Client: The target is a polyhydroxyalkanoic acid system protein from Betaproteobacteria.

Target sequence: MSVITFQRKHGKSESDARAAAENMALQLKKEFDLEYVWDGEVMQFKRPGVSGELTLDKQNVILTIRLGLFLSALRPRIEREVHRFLDENFQA

Starting nanobody, numbered sequentially along the chain: QLQLVESGGGLVQAGGSMRLSCAASGSISGILMGWHRQAPGKQRELVAAIFFSLTYYDDSVKGRFTISRDNTKNTVYLQMNSLKVEDTAVYYCARIDPDSDEVIYWGQGTQVTVSS

Folding the sequences together gives this model.
């Protein structure tokens, strides 16, 4: 099992950062069937094989991902995909 | 329980090709599916797996085997090219738990025999 944390400065207003997180979540739901729920400024997601949290503060998006054994074996590929999603939604 | 039925096995000459099919009794969307094989006297080994768009291949079959799925037909495929005598085995379709890598259920298996 692997736990990976990503952090980016987002340069957005609170509402724009939330919209970006929603867009990313919808992409992940479409591609990987990841359901999500918000608890304040924390988005939680979980499915068999992967879970995690995305936290928004005024300056940063912080994403923690926990991988089951199968995806842990593909960690470099998963890291590349996560960077791509963050770049697309939170401007690299 | 999701039932898994393999087909497409048989006798093939070395260097030949064969495609295996695994028909599932229900949806395979979002499910980690794999092909294992068991040669005589050996343990079952994972050959290939597919999870959404992600694929895994054992080093012994990379470049020769391709796993794919058709979610509308609830079917997983294994295309086997450039077959070798050492690929001779019973091939099993399986649903795998992506958290533990343990097989949840197996199909009944289909024999692949590669002759020299």
């Amino acid at each position: 099992m692997s736990v990976i944390t990503f952090q980016r400065k987002h340069g957005k207003s609170e509402s724009d950062a939330r919209a970006a997180a929603e867009n990313m979540a919808l992409q992940l739901k479409k591609e990987f069937d990841l359901e999500y729920v918000w608890d304040g400024e924390v988005m939680q997601f979980k499915r068999p094989g992967v879970s995690g949290e995305l936290t928004l503060d005024k300056q940063n998006v912080i994403l923690t991902i926990r991988l089951g054994l199968f995806l842990s074996a593909l960690r470099p590929r998963i890291e590349r995909e996560v960077h791509r999603f963050l770049d697309e939604n939170f401007q690299a | 329980q999701l039932q898994l039925v393999e087909s497409g096995g048989g006798l093939v000459q070395a260097g030949g090709s064969m495609r295996l099919s695994c028909a599932a009794s229900g949806s395979i969307s979002g499910i980690l599916m794999g092909w294992h094989r068991q040669a005589p006297g050996k343990q079952r080994e994972l050959v290939a797996a597919i999870f959404f768009s992600l694929t895994y291949y054992d080093d012994s079959v990379k470049g020769r085997f391709t796993i794919s799925r058709d979610n509308t037909k609830n079917t997983v495929y294994l295309q086997m090219n450039s077959l070798k005598v050492e690929d001779t085995a019973v091939y099993y379709c399986a649903r795998i738990d992506p958290d533990s890598d343990e097989v949840i259920y197996w199909g009944q298996g289909t024999q692949v025999t590669v002759s020299s």

All structures and binding effects here are computed, not measured.

What does P98F do to binding?

Consultant: It is predicted to impair binding severely. Pro98, in the binder's CDR3 loop, rests against target Pro48 and Gly49 and makes backbone hydrogen bonds with Leu69 and Phe70. With phenylalanine, no reliable bound structure emerges. The bulky ring may not fit where the backbones run so close.

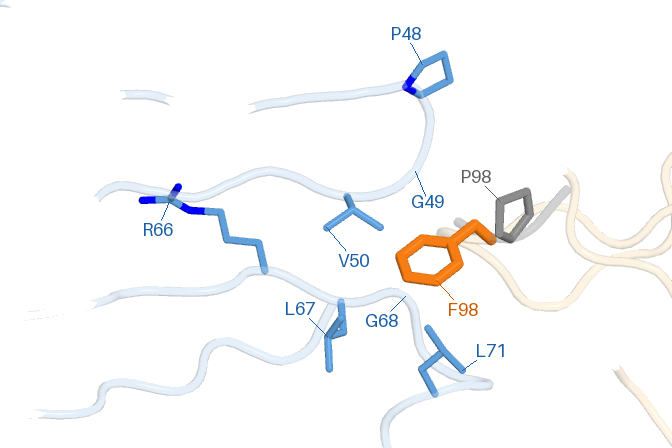
P98F, with the old side chain gray, the new one orange, and target residues, including Pro48, Gly49 and Leu71, blue. Here and below, any dashes link polar atoms that lie close in one sampled model; the discussion ignores those that don't recur across predictions.

Client: S100T would impair recognition of the target. True?

Consultant: Not true; predicted recognition stays about level. Serine and threonine at this CDR3 position both merely graze target Leu69, so the extra methyl has little to act on. The starting design remains the current lead.

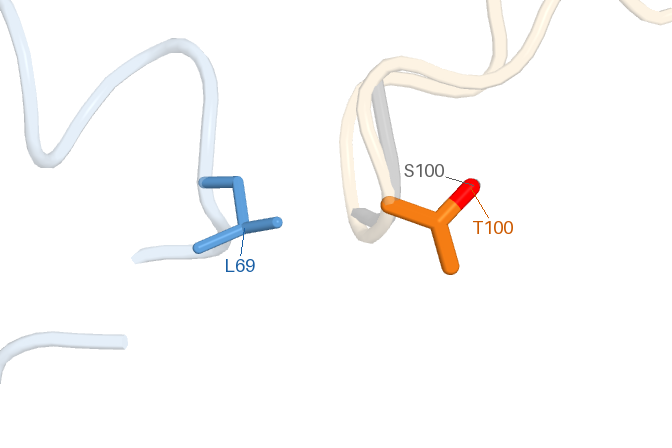
S100T beside target Leu69.

Client: Is Y56L expected to keep, gain or lose binding?

Consultant: It is likely to gain binding, and becomes the current lead. In CDR2, leucine lies against target Phe70 just as tyrosine did. The contacts don't explain the gain, though a smaller nonpolar side chain may fit that ring more comfortably.

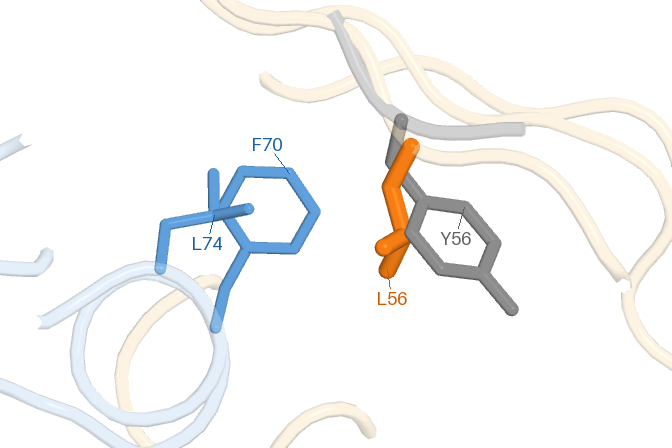
Y56L with target Phe70 and Leu74.

Client: Is the design combining F51W, F52D and D101F stronger or weaker than the current lead?

Consultant: Weaker, by prediction. In CDR2, Trp51 adds target Gly49 to its contacts with Arg47, Phe70 and Leu71, but Asp52 gives up the packing against target Phe32 and Arg47. In CDR3, Phe101 still touches target Leu69 and Phe70 but cannot make aspartate's hydrogen bond to the Phe70 backbone. This design alone cannot apportion the blame.

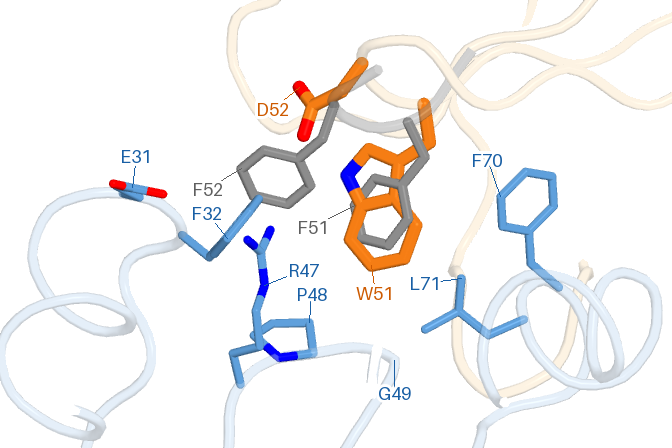
F51W and F52D near target Phe32, Arg47, Gly49 and Phe70.

Client: Explain what P98M does to binding.

Consultant: It sharply impairs predicted binding. As with phenylalanine, no trustworthy pose remains to replace proline's fit against target Pro48 and Gly49. Since even a flexible side chain fails, proline's compactness or its restraint on the loop probably matters.

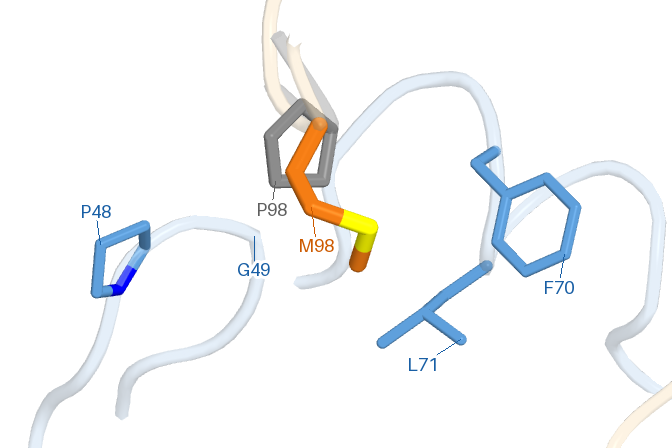
P98M with target Pro48, Gly49, Phe70 and Leu71.

Client: Is it true that L32F would impair recognition?

Consultant: True, and the predicted loss is large. Leu32 in the binder's CDR1 leans on target Phe70, whereas the mutant cannot be placed on the target with confidence. There may be no room for another ring there.

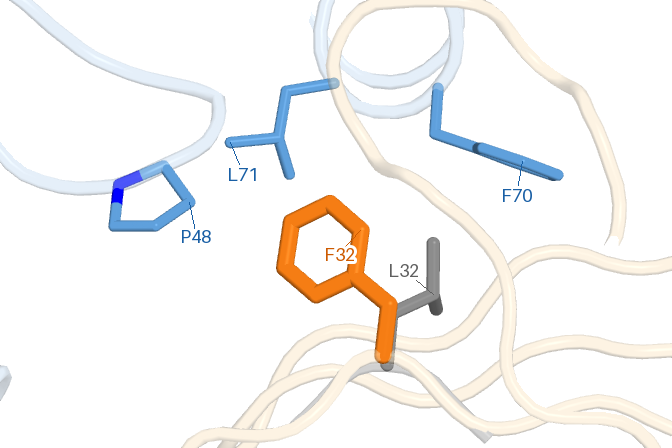
L32F with target Pro48, Phe70 and Leu71.

Client: Should a design with G30A, D99R and D101T keep, gain or lose binding?

Consultant: It is expected to lose binding. Ala30 in CDR1 keeps its backbone hydrogen bond to target Arg47 and also touches Asp33. Binder Arg99 meets target Pro48, but the hydrogen bonds from binder Asp99 and Asp101 to the backbones of target Gly49 and Phe70 disappear. So does the one between binder Pro98 and target Leu69. A loosened CDR3 is a plausible cause, though no single mutation is isolated.

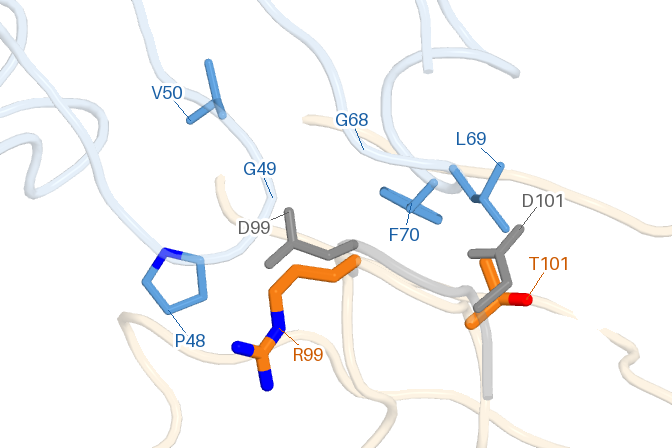
D99R and D101T near target Pro48, Gly49, Leu69 and Phe70.

Client: Does F52D alone make a stronger binder or a weaker one?

Consultant: A far weaker one, as modelled. Binder Phe52 covers target Phe32 and Arg47. Aspartate forms a salt bridge with that arginine instead, and binder Asp101 loses its hydrogen bond to target Phe70. The charge pair apparently cannot replace the ring's packing.

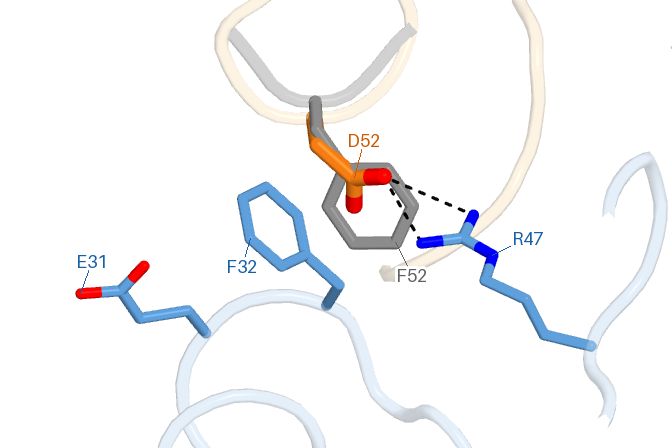
F52D with target Glu31, Phe32 and Arg47.

Client: How does F52L affect binding?

Consultant: It impairs predicted binding, though less than aspartate does. Leucine retains target Phe32 but loses Arg47, and the backbone hydrogen bond from binder Thr55 to target Arg77 goes too. Being nonpolar seems insufficient here, since it takes the broader ring to span both partners.

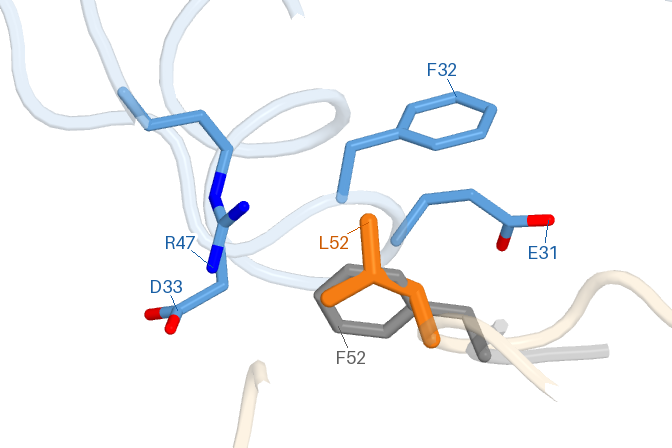
F52L with target Glu31, Phe32, Asp33 and Arg47.

Client: L56V would impair recognition. True?

Consultant: Not true; computed recognition holds roughly steady. Valine keeps the contact with target Phe70 and adds Leu74, suggesting that either aliphatic side chain suits this patch. The current lead keeps Leu56.

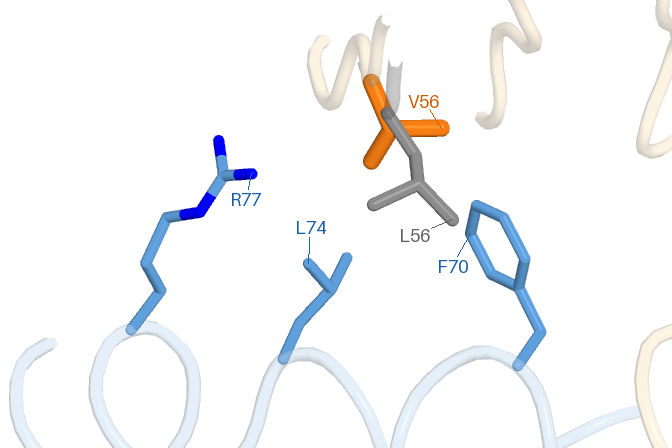
L56V with target Phe70, Leu74 and Arg77.

Client: Would D101L keep, gain or lose binding?

Consultant: It is predicted to gain binding, and is carried forward. Leucine gives up the hydrogen bond to target Phe70 but stays against Leu69 and Phe70, nonpolar neighbours that may favor an uncharged partner. CDR2 changes could also contribute: binder Leu54 picks up target Phe70 and Arg77, and binder Leu56 reaches target Ala73, although the binder's Ala49, Phe51 and Thr55 lose contacts.

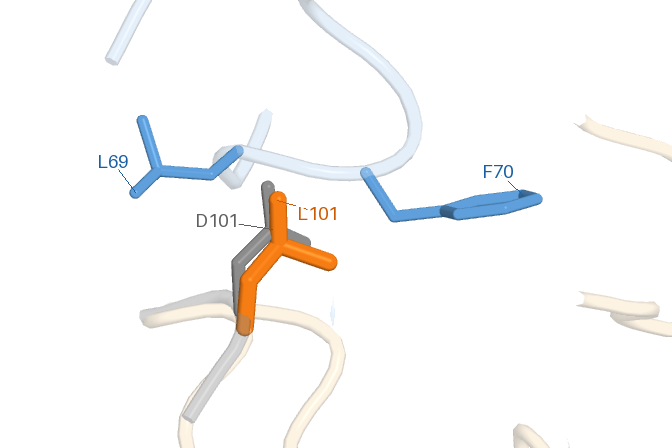
D101L with target Leu69 and Phe70.

Client: With G30K, F51L and L54F together, is the binder stronger or weaker?

Consultant: Stronger in the predictions, making this the current lead. Binder Lys30 keeps the backbone bond to target Arg47 and adds a salt bridge to Asp33. Binder Leu51 preserves the packing against target Arg47 and Phe70. In CDR2, Leu54 touched target Phe70, Leu74 and Arg77; phenylalanine also reaches Phe32, Leu71 and Ile78, apparently filling a largely hydrophobic hollow between helices. Binder Ser53 gains a hydrogen bond to target Arg77. The credit belongs to the mutations as a set.

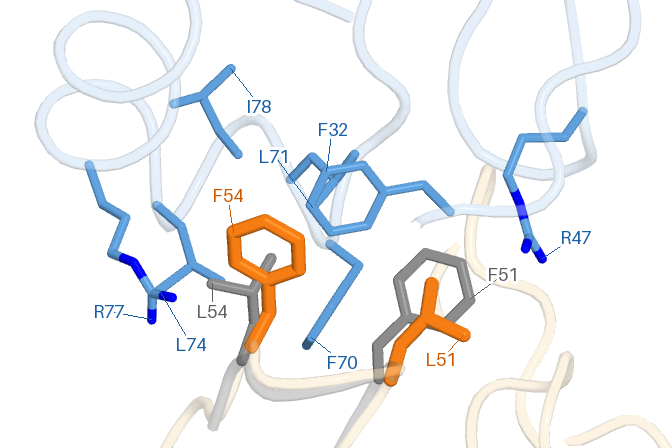
L54F and F51L among target Phe32, Arg47, Phe70, Leu71, Leu74, Arg77 and Ile78.

Client: Explain what I31D does to binding.

Consultant: It leaves predicted binding essentially unchanged. Neither residue at this CDR1 position has a lasting contact with the target, which may be why the charge is tolerated. Binder Leu51 slips off target Arg47 at no evident cost. The current lead keeps Ile31.

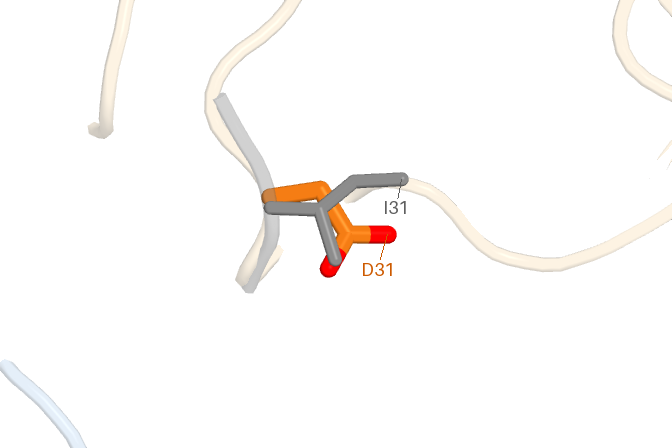
I31D, with no target residue near enough to draw.

Client: Combining K30R, L51F and F54G would impair recognition. True?

Consultant: True, predicted recognition falls steeply. Binder Arg30 retains the salt bridge to target Asp33 but loses the backbone bond to Arg47, while binder Phe51 touches the same partners as leucine. Binder Gly54, lacking a side chain, only skims target Phe70, Leu74 and Arg77. Emptying that hollow is a likely cause, though it cannot be separated from the other mutations.

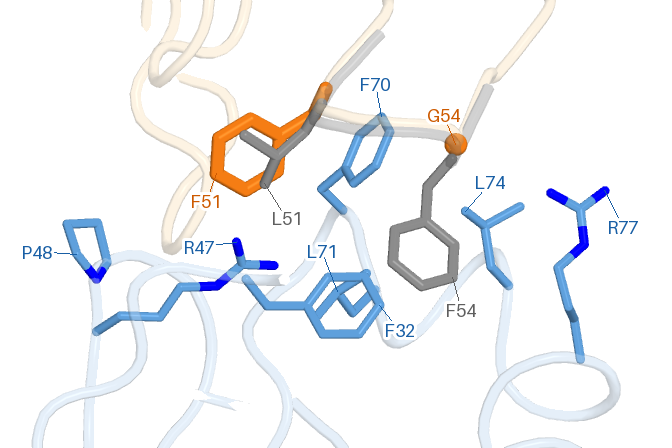
F54G and L51F near target Phe32, Arg47, Phe70, Leu74 and Arg77.

Client: Is S53G expected to keep, gain or lose binding?

Consultant: It is likely to keep it. Glycine at this CDR2 position preserves the backbone hydrogen bond to target Arg77 and loses the one from serine's hydroxyl, which therefore looks dispensable. Ser53 stays in the current lead.

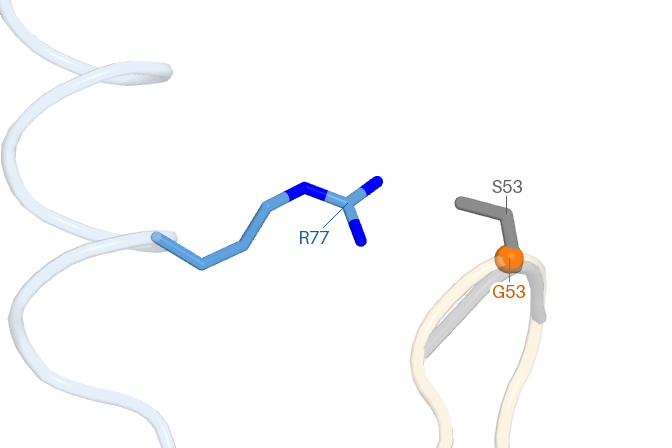
S53G beside target Arg77.

Client: Which describes L32I better, a stronger binder or a weaker one?

Consultant: A weaker one, as computed. Isoleucine still meets target Phe70, while binder Leu51 loses target Arg47. That contact also vanishes harmlessly with I31D, so it is a poor explanation. Branching nearer the backbone may simply fit less well.

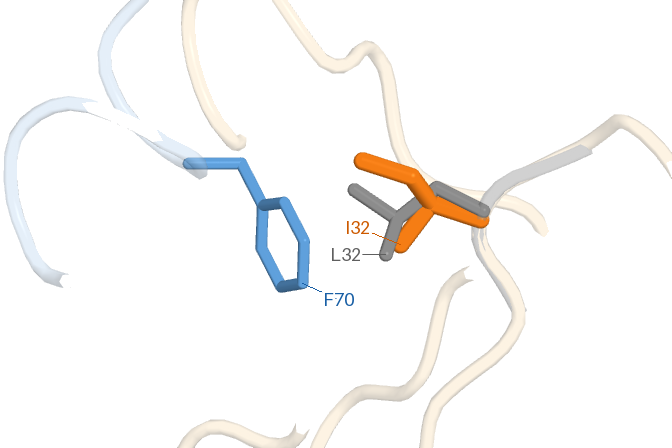
L32I beside target Phe70.

Client: What does L101D do to binding?

Consultant: Predicted binding is about unchanged, so Leu101 stays. Aspartate still touches target Leu69 and trades packing against Phe70 for a hydrogen bond to its backbone. Binder Phe54 exchanges target Phe70 for Glu81, and binder Leu51 leaves target Arg47. Leucine's earlier advantage thus seems to depend on the surrounding residues, rather than on hydrophobicity alone.

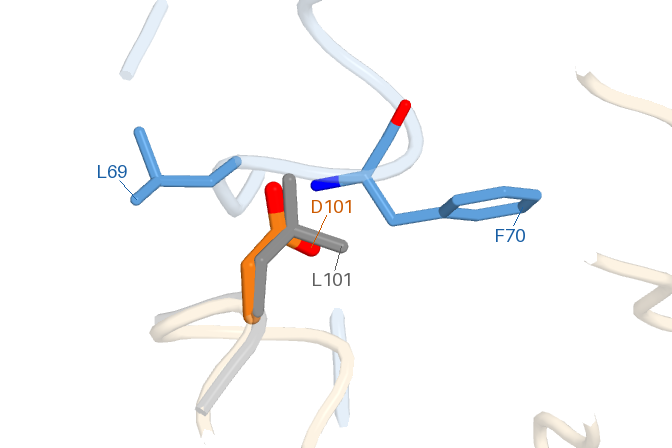
L101D with target Leu69 and Phe70.

Client: Is it true that T55I would impair recognition?

Consultant: No; modelled recognition stays much the same, and the mutation is not kept. Thr55 in CDR2 scarcely reaches target Leu74, and isoleucine only brushes that residue and Phe70, so it probably buries little extra surface.

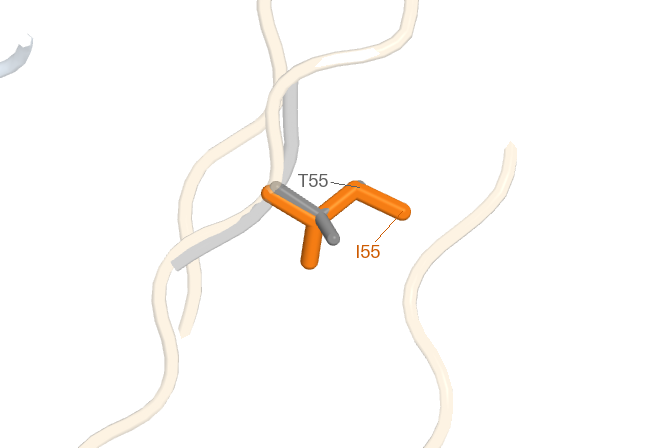
T55I, with no target residue close enough to show.

Client: Which design is best overall?

Consultant: The one carrying G30K, F51L, L54F, Y56L and D101L. It is predicted to bind far better than the starting nanobody, with a confidently modelled interface.

Its sequence: QLQLVESGGGLVQAGGSMRLSCAASGSISKILMGWHRQAPGKQRELVAAILFSFTLYDDSVKGRFTISRDNTKNTVYLQMNSLKVEDTAVYYCARIDPDSLEVIYWGQGTQVTVSS

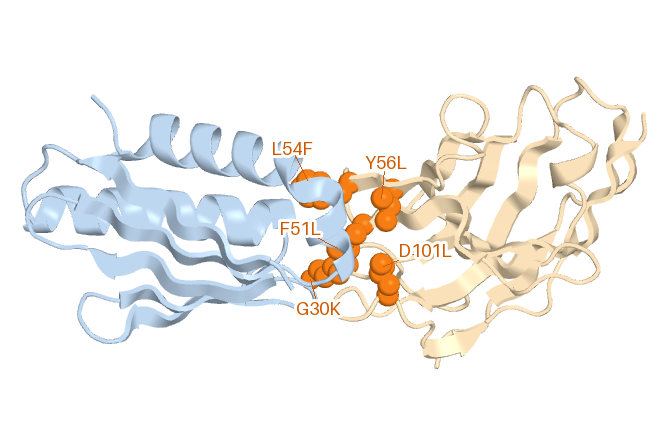
The final complex, with the target pale blue, the binder pale orange and side chains that differ from the start as orange spheres.

Client: What does this target want from a binder?

Consultant: The predictions favor nonpolar side chains gathered around target Phe70: leucine at binder position 32, leucine or valine at 56, and, in the best design, leucines at 51 and 101, although aspartate does about as well at 101 in that setting. They favor phenylalanine at binder position 52, spanning target Phe32 and Arg47. Binder Phe54, between the target's helices, and binder Lys30, paired with target Asp33, are favored as a set with Leu51. In CDR3, the predictions support keeping Pro98 and, less certainly, Asp99, which together hydrogen-bond to the target backbone at Gly49, Leu69 and Phe70.

Binder positions 31, 53, 55 and 100 tolerate the mutations tried without benefiting. The predictions argue against large side chains at binder position 98, phenylalanine or isoleucine at 32, and probably glycine at 54. They also disfavor giving up the ring at 52, even in exchange for a salt bridge.